A binder for this site on the 4'-phosphopantetheinyl transferase from Herpetosiphon has to meet two kinds of chemistry at once. The target presents greasy and aromatic side chains, including L124, I130, F153, F154 and W157, near histidines and charged residues such as R122 and D126. Covering the first kind can pay, but burying the second without a polar partner carries a cost.

The target sequence is: MILCSMLLSPNTIDIWLLDLTRLRPQRSRFWAVLNVEEQARALRFHFEHDQVRYTICRGAMRLILAEYLGRDPSSLEFSQNNYGKPLLADVDLSFNLSHAGNYGMLGLSQLATIGVDIEEQRQLDDLAGIAQHYFAPSERQAVLNADDQTAAFFRCWTRKEAYIKAHGMGLSLPLSSFAVSIEPEIAQALEWNRENTVAQWHVQPLSAPAGYAAALACPRSTEEIFVQQREWLGLAE

The starting binder is a nanobody with the sequence: DVQLVESGGGLVQPGGSLRLSCAASESLYDIYLMAWYRQGPGEQRELVAVIDLFGTTDYADSVKGRFTISRDNAKNMVYLLMSNLRPEDTAVYYCNRNGDEPWGQGTQVTVSS

Folding the sequences together gives this model.
């Protein structure tokens, strides 16, 4: 029922959480909707848990997108941009998939692009070195001064990664070339002006399971952006 | 472009330990995933252990609990600490970033009584 009413308005962003542990029993049904190339890619993973995670996340993506588009999940044909981000040609629906640990996250929007990132918050022995290499000076200082450096690190990382994914340049845009807020609840407008172009972006935190950080990025809109987060419960029995 | 040089192999008795080293010619901060592979006599090369930039590791079932991969990004070094070695661990060990050509010379580990 909820999928039959999923007309996505222009400024609504739907965020679906995928609990891979809960979805694992339906693994073979997710496998069945993958095309031959996706199945071959799944089998190239050396470790079973990576194969399973890819299968569940990719299958869920096909099923969710198919419901929004009113199409057969197996009929969706994906392309990639130059940085490996999956795209669907000729549709007015942007999406982005991220996964870490036991969770996946799929964002959908009618905006021109969307980026999502989810990361498991791990104690990092080399937190300062990684921050020094990847973060802007203000971000490094904010992270190193935070009461909970691990949480601050992953808030920064996920917000920067979501922005990169939404921007579409992938790793070609150095993470140190822009700055995001690391405050827990801050949504922010981000302006980027490179090569005489000005683009405006919206970056915000997303709710995530305990021990995870997640973030969203999309183009800035003149209207309020409404983010709807839900857990996808898989296929009906 | 990235040169990787393995070292630390040798002859060891069953139950012994060795620590392998891999020196990278460029900054490990720019290499998200590092791995160790091994190739025994007449066998295909197999993945042994992997470590990402954040220190998250994974291992082949045959070595879980005995081998530990680590990386020191500041020193451009990747390590494999091997404990409780068995004759079946005898192989040439290689470090690599994604399983692609070219491979280094590797370092020989021989476990025999």
């Amino acid at each position: 029922m909820i999928l039959c009413s999923m007309l996505l308005s222009p400024n609504t962003i739907d965020i679906w959480l995928l609990d891979l542990t809960r979805l694992r029993p339906q693994r073979s049904r997710f496998w069945a909707v993958l095309n031959v190339e996706e199945q071959a890619r799944a089998l190239r993973f050396h470790f079973e848990h990576d194969q399973v995670r890819y299968t569940i996340c990719r299958g869920a993506m096909r099923l969710i997108l198919a419901e929004y588009l009113g199409r057969d999940p197996s009929s969706l044909e994906f392309s990639q941009n130059n940085y490996g981000k999956p795209l669907l040609a000729d549709v007015d629906l942007s999406f982005n998939l991220s996964h870490a640990g036991n969770y996946g996250m799929l964002g959908l929007s009618q905006l021109a692009t969307i980026g999502v990132d989810i990361e498991e918050q791990r104690q990092l022995d080399d937190l300062a070195g990684i921050a020094q290499h990847y973060f802007a000076p203000s971000e490094r200082q904010a992270v190193l001064n935070a009461d909970d450096q691990t949480a601050a690190f992953f808030r920064c990382w996920t917000r920067k990664e979501a922005y990169i994914k939404a921007h579409g340049m992938g790793l070609s845009l150095p993470l140190s070339s822009f700055a995001v807020s690391i405050e827990p609840e801050i949504a922010q407008a981000l302006e980027w002006n490179r090569e005489n172009t000005v683009a405006q972006w919206h970056v915000q935190p997303l709710s995530a399971p305990a021990g995870y950080a997640a973030a969203l990025a999309c183009p800035r809109s003149t209207e309020e952006i409404f983010v709807q987060q839900r857990e996808w419960l898989g296929l009906a029995e | 472009d990235v040169q990787l040089v393995e070292s630390g192999g040798g002859l060891v008795q069953p139950g012994g330990s060795l620590r392998l080293s891999c020196a990278a010619s460029e900054s490990l901060y720019d290499i998200y995933l590092m791995a160790w592979y091994r190739q025994g006599p007449g066998e295909q090369r197999e993945l042994v252990a992997v470590i990402d930039l954040f220190g998250t590791t994974d291992y082949a079932d045959s070595v879980k609990g005995r081998f530990t991969i680590s990386r020191d990004n500041a020193k451009n070094m990747v390590y494999l600490l091997m404990s409780n070695l068995r004759p079946e661990d005898t192989a040439v060990y290689y470090c690599n970033r994604n399983g692609d050509e070219p491979w280094g010379q590797g370092t020989q580990v021989t476990v025999s009584s």

Residues are numbered sequentially along each chain, not by an antibody scheme. All structures and binding effects described here are computed, and none is measured.

At the start, the binder's CDR1 loop meets target D126 and the stretch from G129 to Y134. CDR2 reaches the hydrophobic group, R122, F47 and H49, with framework residues contributing on either side. Each design makes one edit to the best design so far.

T56Y, in the binder's CDR2, is predicted to strengthen binding. The threonine hydrogen-bonds to target R122, whereas the tyrosine packs against it. An aromatic ring can lie along an arginine's aliphatic stem or its flat, charged head, and this broader contact probably outweighs the lost hydrogen bond. Y56 is carried forward.

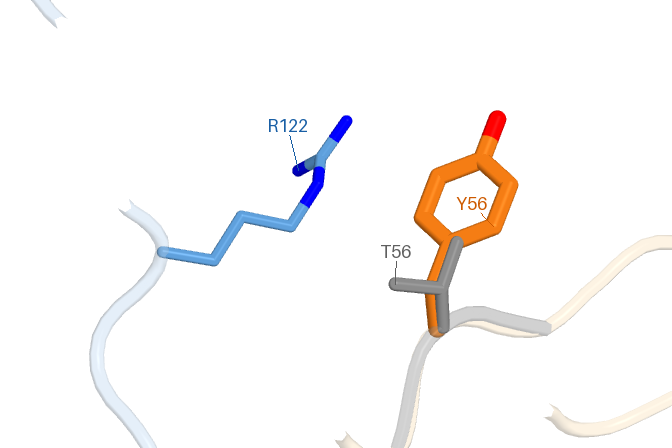
T56Y beside target R122, with the old side chain in gray, the new one in orange and target residues in blue. In every panel, a dashed line is a polar contact in that particular model; the text goes by what most predictions agree on, which may be fewer bonds.

Calculations indicate that Y32W, in CDR1, favors complex formation. The tyrosine has no persistent contact with the target, but the larger tryptophan reaches target W157. Added aromatic packing is a plausible source of the gain, and W32 joins Y56 in the best design so far.

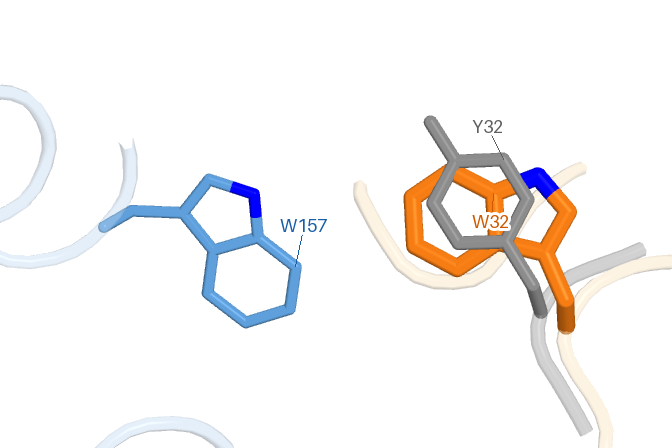
Y32W with target W157.

According to the prediction, D58K in CDR2 makes the binder much worse at holding the target. The aspartate packs against target F47 and H49 and hydrogen-bonds to H49, although it sits near the like charge of target D50. The lysine instead forms a salt bridge with target D126 in a shifted pose, and binder V50 loses its contact with F47. The new charge pair apparently cannot repay the loss of the original fit, so D58 stays.

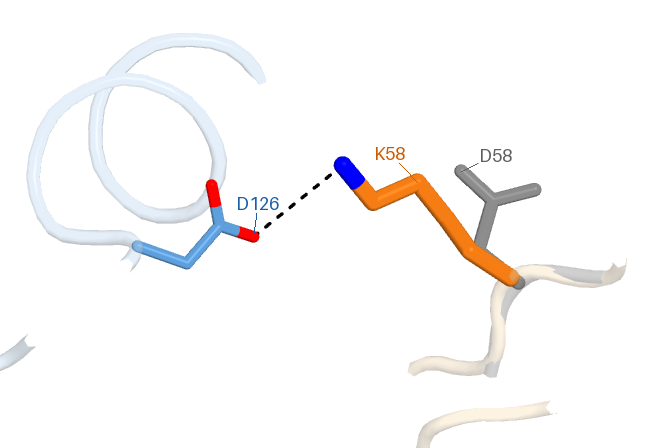
D58K with target D126, the old binder laid onto the new pose.

With V50L, also in CDR2, the binder is expected to bind far less tightly. Valine rests against target F47, while the leucine variant has no reliably predicted placement on the target. Both side chains are hydrophobic, which suggests that the longer one does not fit the space. Valine is retained.

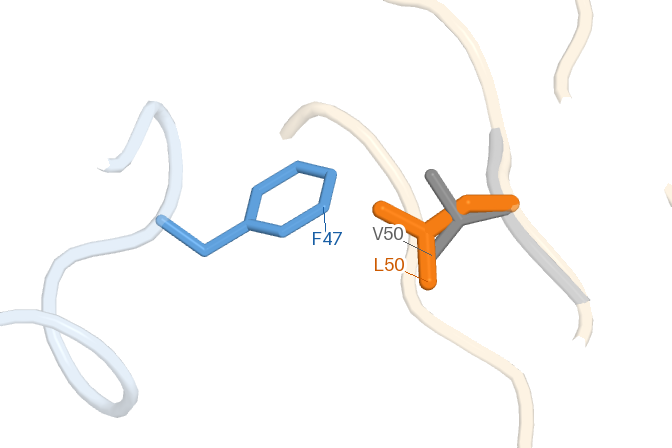
V50L near target F47, the variant laid onto the earlier design's pose.

The sequence containing D30S, in CDR1, binds with about the same computed tightness. Serine hydrogen-bonds to target H133 just as aspartate does, so this contact seems not to require a negative charge. With nothing gained, the edit is set aside.

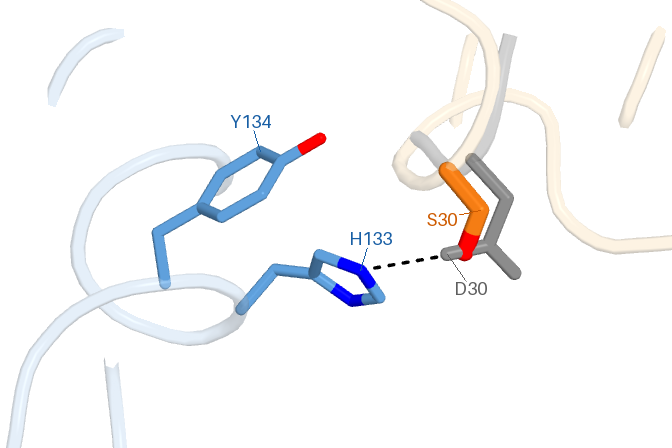
D30S with target H133 and Y134.

E101S, in CDR3, leaves predicted binding essentially as it is. Neither side chain makes lasting contact with the target. Elsewhere, binder D58 no longer sits close to target D50, but easing that like-charge approach brings no evident benefit. E101 remains.

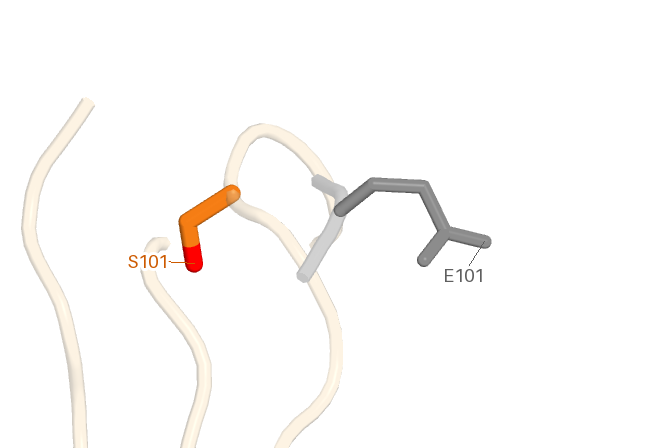
E101S, with no target residue close enough to be drawn.

Calculations indicate that Y29D, in CDR1, strongly disfavors the complex. The tyrosine hydrogen-bonds to target D126, packs against D126, G129, I130 and H133, and makes a backbone hydrogen bond with Y134. No dependable binding geometry emerges with aspartate. It removes the ring and may bring a negative charge near D126, so the edit is dropped.

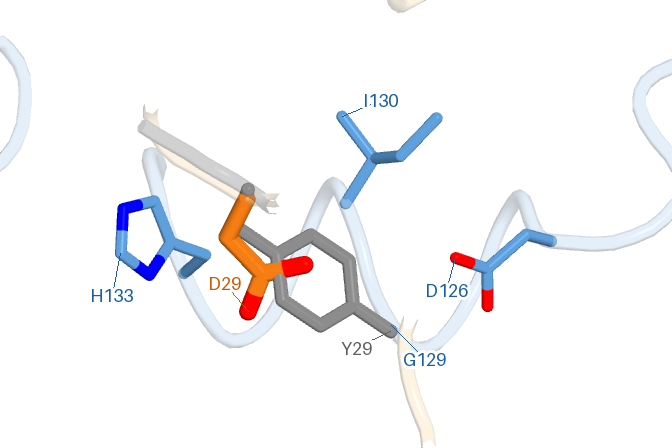
Y29D near target D126, G129, I130 and H133, the variant laid onto the earlier design's pose.

According to the prediction, Y29R makes the binder far worse at holding the target. Arginine could in principle pair with target D126, yet this variant also lacks a credible pose. Since both charges fare badly, repulsion alone cannot be the explanation. The likelier common cause is loss of the tyrosine, which combines a flat packing surface with a hydrogen-bonding tip. Y29 is kept.

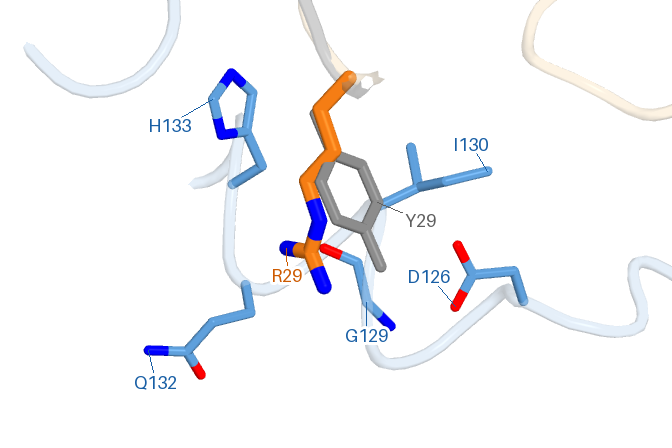
Y29R near target D126, G129, I130, Q132 and H133, the variant laid onto the earlier design's pose.

With Y56I, the modelled binder holds the target much less tightly. The tyrosine's packing against target R122 gives way to an uncertain placement of the whole binder. Isoleucine offers neither the hydroxyl of the original threonine nor the aromatic face of tyrosine, and plain hydrocarbon seems a poor partner for this arginine. Y56 stays.

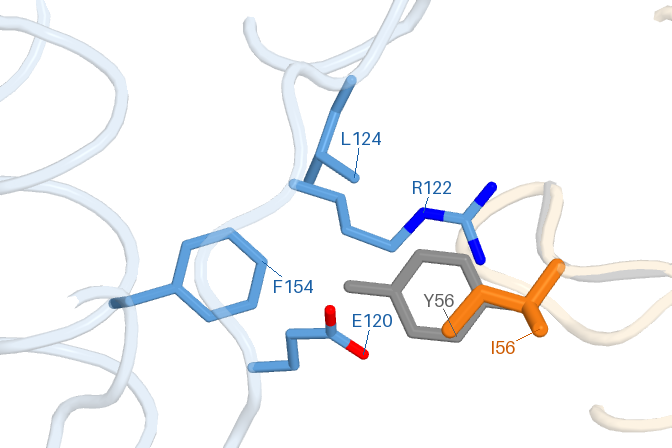
Y56I near target E120, R122, L124 and F154, the variant laid onto the earlier design's pose.

The sequence containing D30N binds about as tightly in the calculation. Asparagine preserves the hydrogen bond to target H133. Like serine, it suggests that a small polar side chain is sufficient here, charged or not. The best design so far keeps D30.

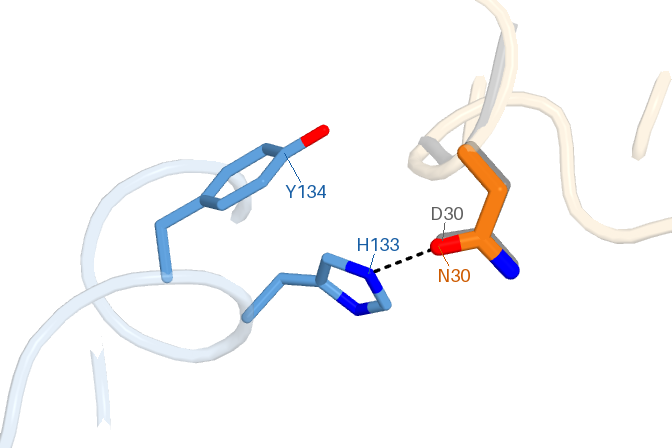
D30N with target H133 and Y134.

Y59M, at the end of CDR2, has little effect on predicted binding. Tyrosine only grazes target F47, and methionine does the same. So marginal a contact probably gives the ring little to contribute, and the edit is not adopted.

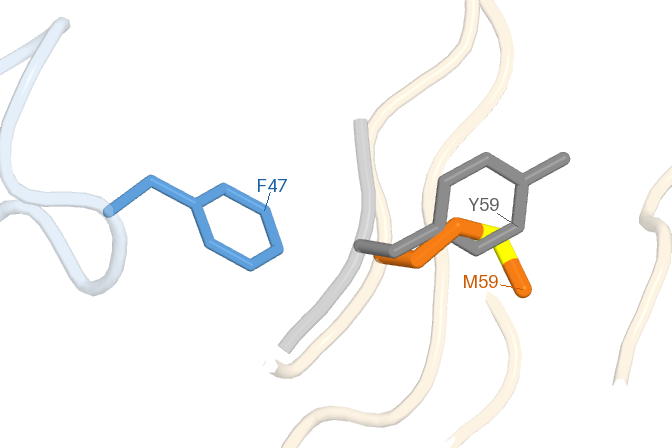
Y59M with target F47.

Calculations indicate that D30P greatly disfavors complex formation. Proline packs against target Y134, W157 and L175, but the hydrogen bond to H133 is gone, as is the one between binder D58 and target H49. Proline restricts the backbone and cannot offer the polar group shared by aspartate, serine and asparagine. Either change could explain why the new packing fails to compensate. D30 is retained.

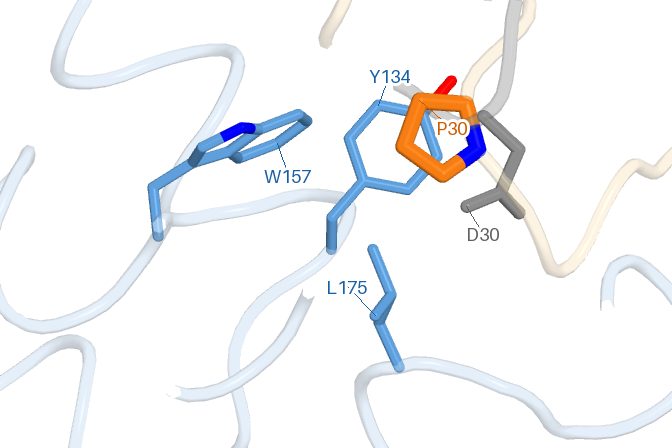
D30P with target Y134, W157 and L175, the old binder laid onto the new pose.

According to the prediction, N98E in CDR3 makes the binder better at holding the target. Neither asparagine nor glutamate touches the target consistently, so the contacts do not explain the gain. An effect on loop shape or long-range electrostatics is possible but unproven. E98 is carried forward with Y56 and W32.

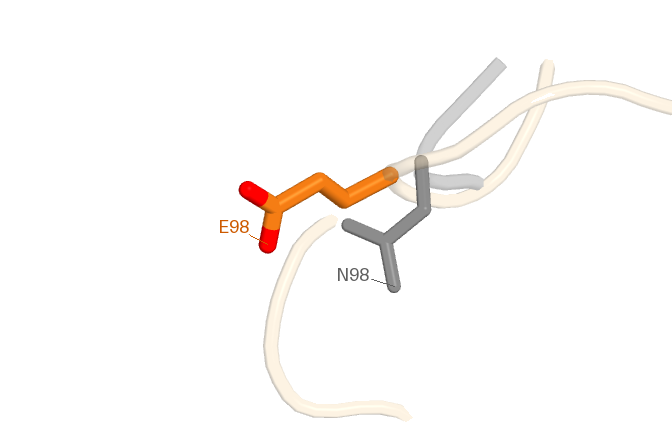
N98E, with no target residue close enough to be drawn.

With F54Y, in CDR2, the binder is expected to bind far more weakly. The phenylalanine nestles among target L124, I130, F153, F154 and W157, whereas the tyrosine variant yields no trustworthy pose. The only addition is a hydroxyl, which may crowd this hydrophobic pocket or be buried without a suitable partner. F54 stays.

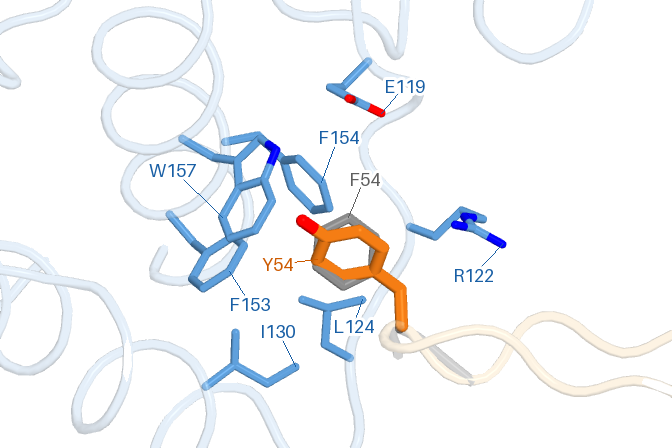
F54Y near target L124, I130, F153, F154 and W157, the variant laid onto the earlier design's pose.

The sequence containing F54L binds more loosely in the calculation, though the loss is smaller than with tyrosine. Leucine still packs against target F153, F154 and W157 but no longer reaches L124 and I130. It appears to have suitable chemistry but too little bulk to fill the pocket, so phenylalanine is kept.

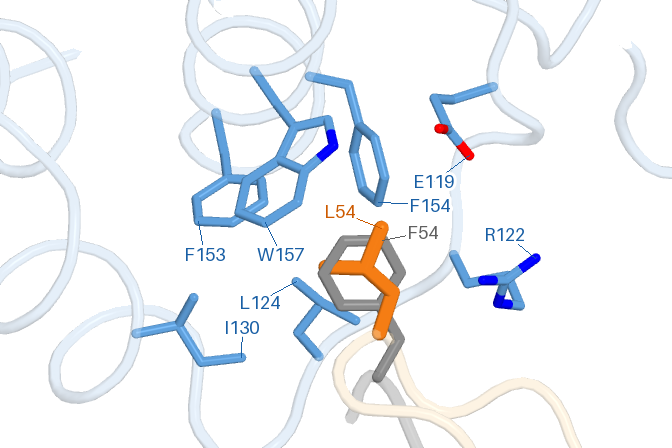
F54L with target L124, I130, F153, F154 and W157.

The best design overall is Y32W/T56Y/N98E. It is predicted to bind far better than the starting nanobody, with moderate confidence in the modelled interface. The contact between binder W32 and target W157 is not among the persistent ones in this final model, so that explanation for its benefit remains tentative.

The final sequence is: DVQLVESGGGLVQPGGSLRLSCAASESLYDIWLMAWYRQGPGEQRELVAVIDLFGYTDYADSVKGRFTISRDNAKNMVYLLMSNLRPEDTAVYYCNREGDEPWGQGTQVTVSS

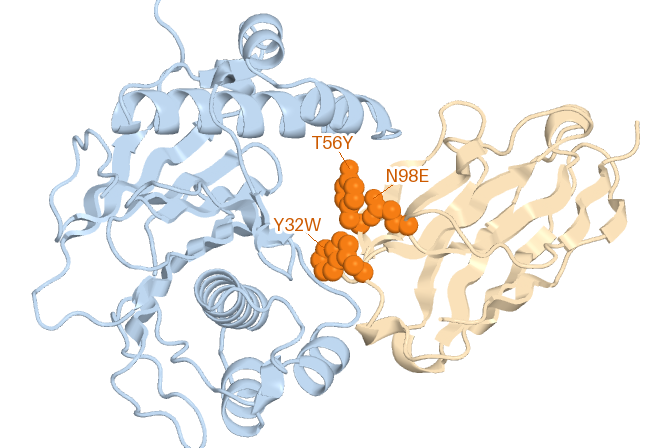
The whole final complex, with the target in pale blue, the binder in pale orange and the side chains that differ from the start as orange spheres.

The predictions favor a binder that fills the target's hydrophobic pocket with phenylalanine at position 54 and lays a tyrosine at 29 across target D126, G129, I130 and H133. They favor tyrosine at 56 against target R122, a compact valine at 50 against F47, and aspartate at 58 to hydrogen-bond with H49. Position 30 accepts aspartate, serine or asparagine as a partner for target H133. Tryptophan at 32 and glutamate at 98 are also preferred, for less certain reasons, while the edits tried at 59 and 101 make little difference. Binder L47, L53 and N73 contribute further contacts, but their alternatives are untested.

The changes the predictions disfavor are a charged replacement at 29, proline at 30, leucine at 50, isoleucine at 56, lysine at 58, and either an added hydroxyl or a smaller side chain at 54. On this target, a new salt bridge or patch of packing is not expected to help if it comes at the expense of the existing fit.